# A nanobody against a helical face of an Aquimarina DUF2383 protein

A surface that mixes acidic, polar and greasy side chains poses an awkward chemical problem. Covering hydrocarbon pays, but stripping water from the charge next door costs. That was the problem on this largely helical face of a DUF2383 domain-containing protein from Aquimarina. All the structures and binding effects here were model predictions, and experiments might show otherwise.

The target: MKINYQEIQELLKMTFKSEKMYYEAAEILQIVELKRFLNHQSVERNKYANELTESLVFNNIEPDMLFVKKGIQKLNRLDLKIVLENSKYIHVVRKCMSYDEDIIDKCALIARDKVIPVDILEVTTRLMTFLIFQGIDGSQIIEELKEKDNQKKKTKVIQFKNNLL

The starting nanobody: QVQLVESGGGLVQAGGSLRLSCAASGSIFGINVAGWYRQAPGKERELVAAINSSGSAKYADSVKGRFTISRDNAKNTVYLQMNSLKPEDTAVYYCNFLGLLGYRLGSDLYRYWGKGTPVTVSS

Each mutant was built on, and compared with, the best design so far, which I'll call the parent. Mutations always refer to the nanobody.

## Around the target's Val57 and Phe58

The V33E, L98K mutant behaved in the model as a severely compromised binder. In the parent, Val33 had rested on the target's Glu54, Val57 and Phe58, and the binder's Leu98 on target Thr53 and Val57. The mutant could not be placed reliably, perhaps because charges suited this greasy patch poorly.

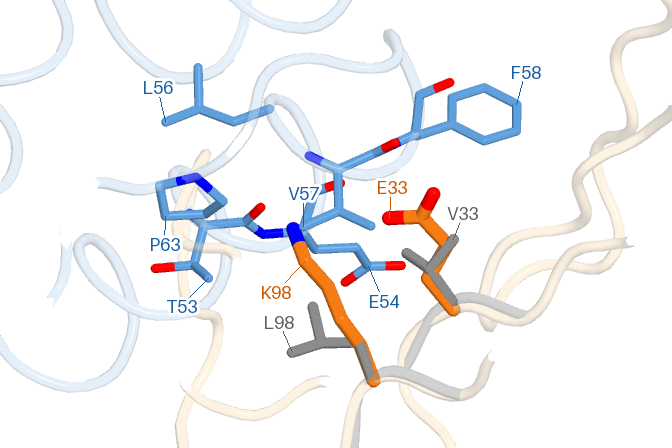
V33E and L98K laid onto the parent's pose, with old side chains gray, new ones orange and target residues, including Val57 and Phe58, blue. Dashes in these pictures mark polar contacts in a single prediction; the text counts only contacts that most of the models share.

With N32T, A50S, N52F and R111V in place, predicted binding was far weaker. The parent's Asn32 had touched target Glu54, its Ala50 and Asn52 had met target Phe58, and its Arg111 had paired with target Glu62. Valine could not keep that salt bridge, but without a dependable structure the blame stayed shared.

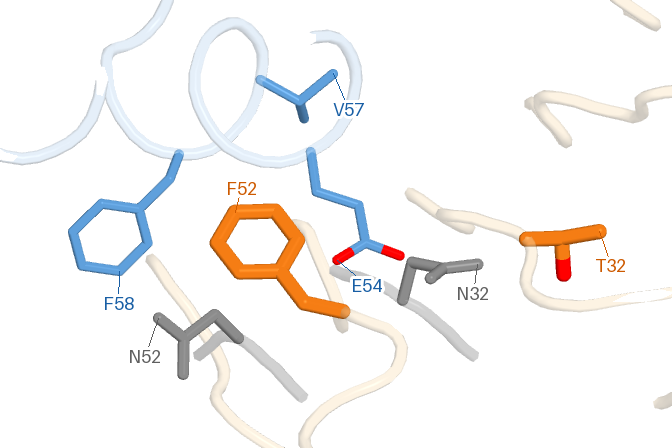
N52F and N32T near target Glu54, Val57 and Phe58.

In the V33Y, L98P mutant, modelled recognition of the target was poorer. No clear binding mode emerged. Tyrosine may have been too bulky beside target Val57, and proline may have distorted the base of CDR3.

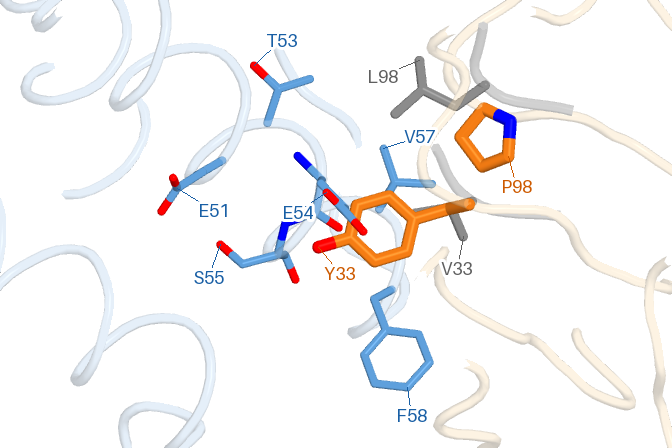
V33Y and L98P on the parent's pose, near target Thr53, Val57 and Phe58.

After N52D and L98Q, computed binding deteriorated sharply. The pose was uncertain, but an acid beside target Phe58 and an amide against target Val57 were both plausible liabilities.

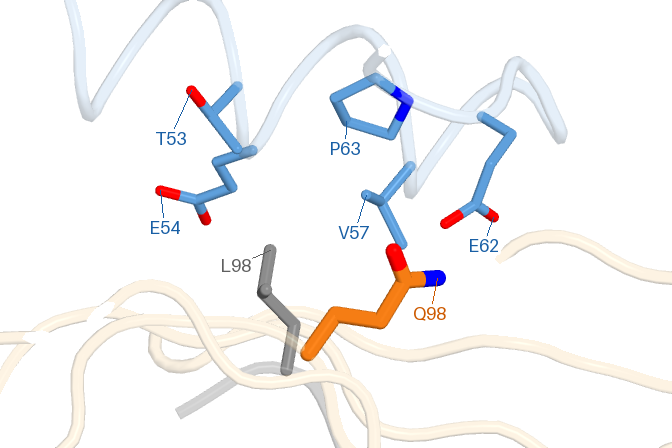
L98Q on the parent's pose, near target Thr53 and Val57.

The V33L, N52R mutant behaved as an improved binder in the prediction and became the parent. Its Leu33 kept valine's partners. Its Arg52 still lay on target Phe58 but also formed salt bridges to target Glu54 and Asp119. Those acids gave up their bonds to the binder's Ser53 and Lys58 respectively, apparently a worthwhile trade.

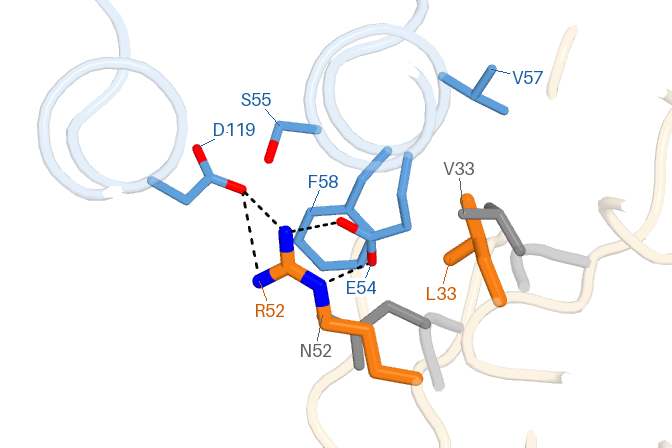
V33L and N52R with target Glu54, Phe58 and Asp119.

With L33K, K58G, G106S and Y110A, binding was expected to be much weaker, and no convincing complex formed. The binder's Lys33 brought charge to the greasy patch. Gone too were its Lys58, which had met target Phe58 and Asn59, and its Tyr110, which had met target Glu62, Pro63 and Met65. Its Gly106 had made no lasting contact.

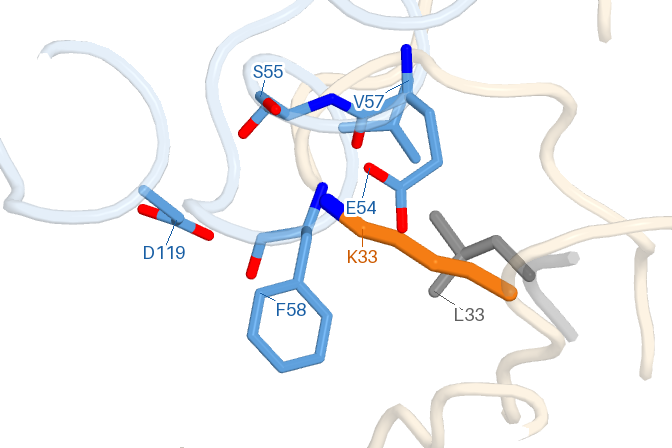
L33K on the parent's pose, near target Glu54, Val57 and Phe58.

## The target's Glu54 and the surface beneath CDR3

In the N32R, Y103F mutant, predicted recognition was better, and both mutations were kept. The binder's Asn32 had by now only grazed target Glu54, whereas arginine formed a salt bridge there and leaned on target Asn50. The binder's Phe103 retained tyrosine's contacts with target Glu19, Lys20 and Tyr23, and its Arg104 gained a hydrogen bond to that Tyr23. Either mutation could have helped.

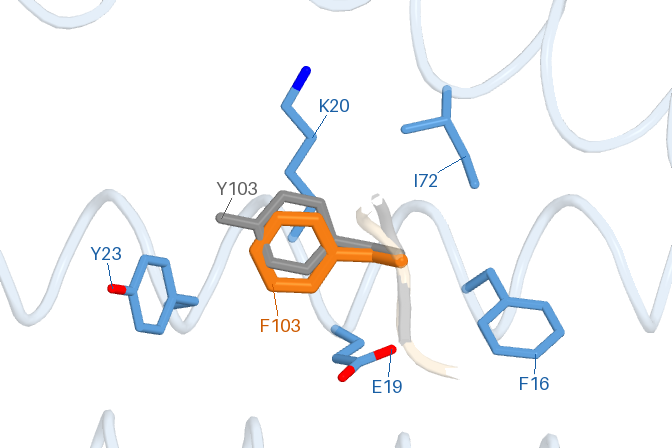
Y103F beside target Glu19, Lys20 and Tyr23.

After R32L and R52G, modelled binding deteriorated badly, leaving no trustworthy pose. Neither replacement could pair with an acid, so losing the bridges to target Glu54 and Asp119 was the likely cause.

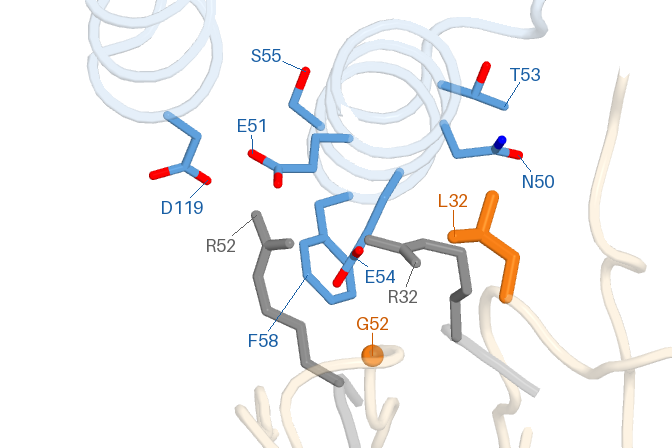
R32L and R52G near target Glu54, Phe58 and Asp119.

The F103Y, R111F mutant was predicted to be a compromised binder. Its Tyr103 left target Glu19, Lys20 and Tyr23 and merely brushed Val43. Its Phe111 lay against target Val57 and Pro63 but forfeited the bridge to Glu62. The binder's Leu98 also slipped off target Val57.

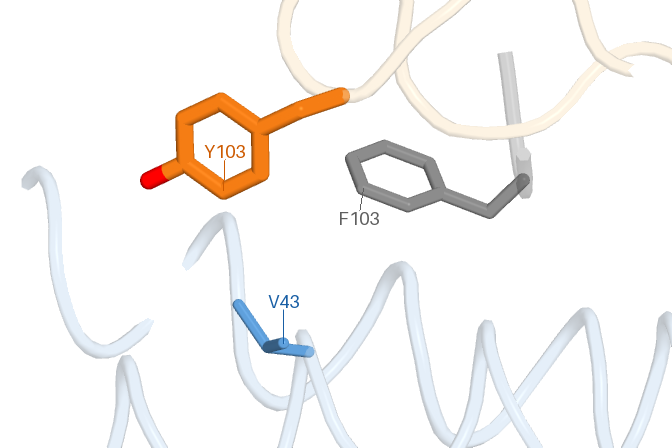
F103Y near target Val43, with the parent laid onto the mutant's pose.

With A57F and L100N in place, computed binding was about the same, and the parent stayed. Before and after, these positions only skimmed target Phe58 and Asn50 respectively, which may explain their tolerance.

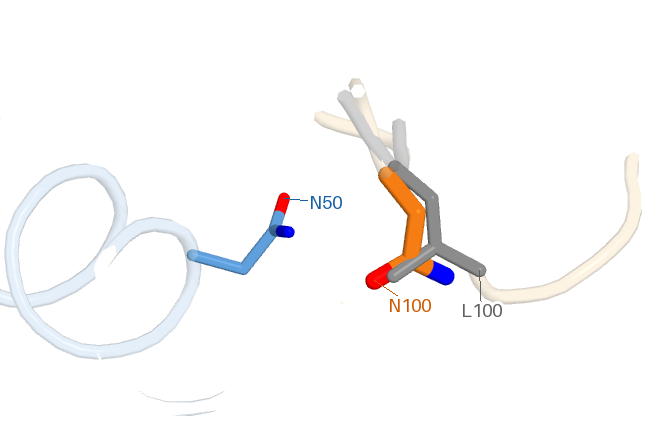
L100N beside target Asn50.

In the G99A, L101I, G102S, L105R mutant, modelled recognition was better, making it the new parent. Its Ile101 preserved the packing on target Phe16, Thr53 and Met65 and the backbone hydrogen bonds to Asn46 and Asn50. Its Ser102 added a hydrogen bond to target Glu19, while its Ala99 hardly reached the target and its Arg105 found no steady partner. Meanwhile the binder's Phe103 exchanged target Glu19 and Lys20 for Phe16, Met65 and Val68, plausibly a better home for a nonpolar ring.

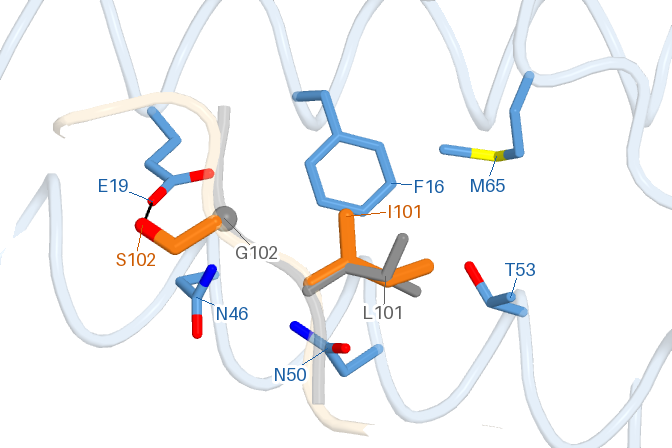
L101I and G102S with target Phe16, Glu19, Asn46 and Met65.

After R32N, R52N, F103Y and Y110H, predicted binding deteriorated greatly, and the nanobody had no reliable placement. The arginines facing target Glu54 were gone, and more polar rings replaced those that had covered target Met65. Any of these could have hurt.

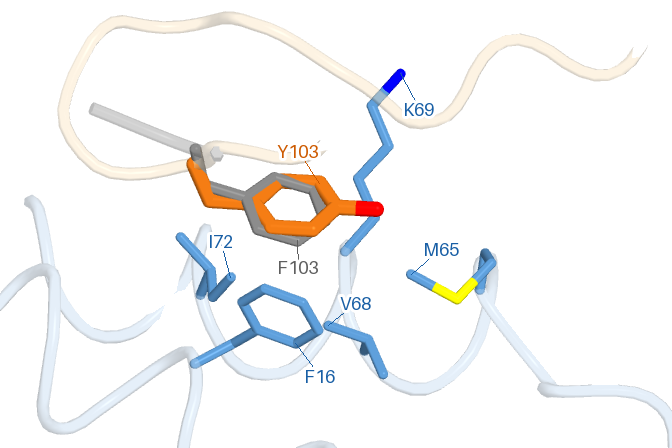
F103Y with target Phe16, Met65, Val68 and Ile72.

The A34M, Y110F mutant behaved in the model as an improved binder and was carried forward. Binder position 34 had no persistent target contact either way, and its Phe110 rested on target Met65 as tyrosine had. The contacts did not explain the gain.

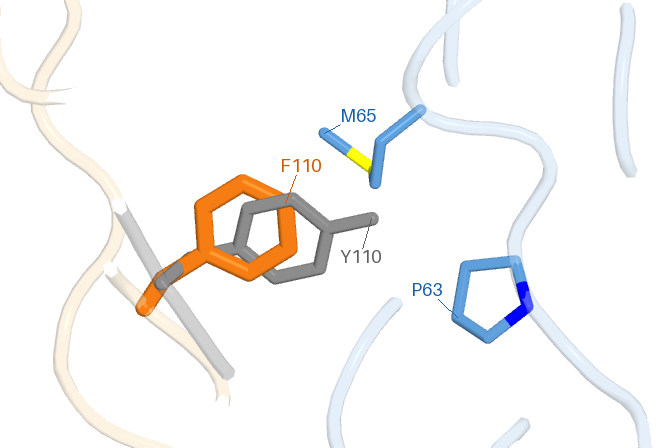
Y110F beside target Pro63 and Met65.

## Along the target from Asn46 to Pro63

With R52S and L98I, binding was predicted to be far weaker than the parent's. The binder's Ser52 still touched target Phe58 but lost the bridges to Glu54 and Asp119 and a hydrogen bond to Ser55. Its Ile98 held target Val57 but let go of Thr53 and Glu54. A restored bridge from the binder's Lys58 to target Asp119 evidently did not compensate.

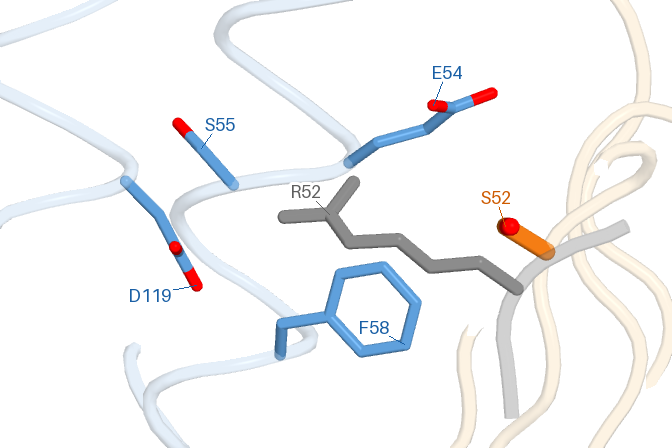
R52S with target Glu54, Ser55, Phe58 and Asp119.

In the L98R, L100F mutant, computed recognition was poorer. Its Arg98 kept target Val57 and paired with Glu62, while its Phe100 spread over target Asn46 and Asn50. However, binder positions 98 and 101 both left target Thr53, and the binder's Arg52 lost its bond to target Ser55. The new contacts seemed to come at the expense of the existing fit.

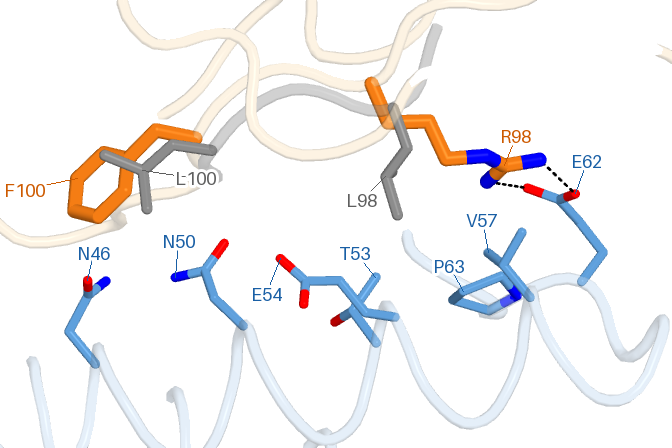
L98R and L100F with target Asn46, Asn50, Val57 and Glu62.

After K58H and S102K, modelled binding deteriorated steeply. The binder's His58 stayed on target Phe58 without lysine's hydrogen bond to Asn59, and the binder's Ala50 came off Phe58. Its Lys102 settled against target Asn46. These modest shifts did not readily account for so large a drop.

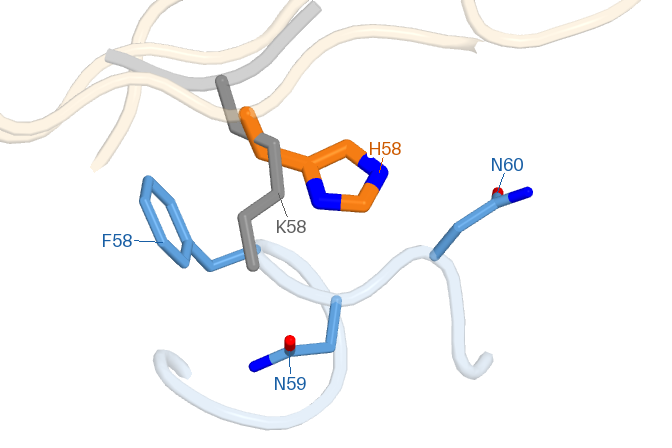
K58H beside target Phe58, Asn59 and Asn60.

The R32N, L98F mutant behaved as a heavily compromised binder in the prediction. Its Asn32 scarcely reached target Glu54, and the salt bridge vanished. Its Phe98 met target Thr53, Val57 and Pro63, but the binder's Ile101 and Arg111 lost their packing on Thr53 and Val57 respectively, as though the ring had crowded them out.

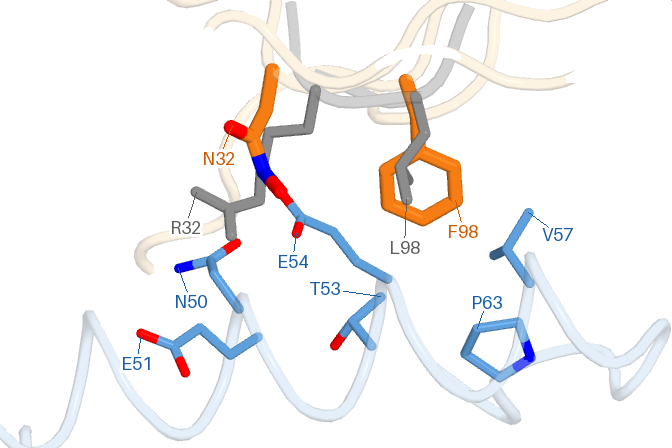
L98F and R32N with target Thr53, Glu54, Val57 and Pro63.

## The whole interface

The best design carried N32R, V33L, A34M, N52R, G99A, L101I, G102S, Y103F, L105R and Y110F. It was predicted to bind far better than the starting nanobody, through a confidently modelled interface.

Its sequence: QVQLVESGGGLVQAGGSLRLSCAASGSIFGIRLMGWYRQAPGKERELVAAIRSSGSAKYADSVKGRFTISRDNAKNTVYLQMNSLKPEDTAVYYCNFLALISFRRGSDLFRYWGKGTPVTVSS

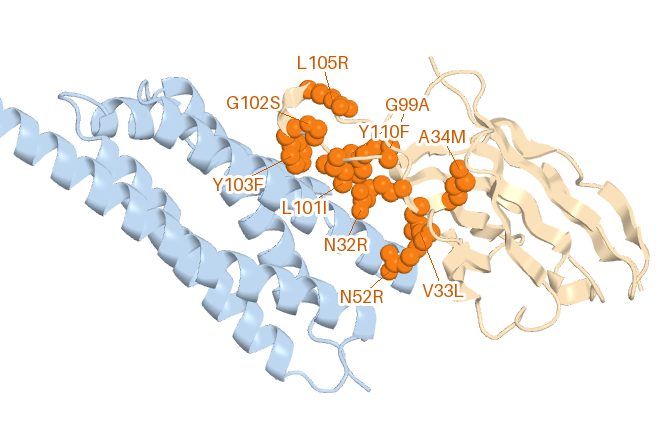
The final complex, with the target pale blue, the nanobody pale orange and side chains that differ from the start as orange spheres.

So what did this target want? Mutations always came in groups, so the preference at any one position remained an inference. The predictions favored arginines at binder positions 32 and 52, both pairing with target Glu54 and the latter also with Asp119. Beside them they favored leucines at binder positions 33 and 98, covering target Thr53, Val57 and Phe58. Over the patch formed by target Phe16, Met65, Val68 and Ile72, they favored the binder's nonpolar Ile101, Phe103 and Phe110. Around these, the binder's Lys58, Arg104, Asp108 and Arg111 supplied polar partners for target Asn59, Glu19, Lys69 and Glu62 respectively.

On the binder, the predictions argued against giving up Arg32, Arg52, Lys58 or Arg111, against a charge or a large ring at position 33, and against restoring tyrosine at 103. They also argued for leaving Leu98 alone, since every mutant that replaced it, even with isoleucine, fared worse.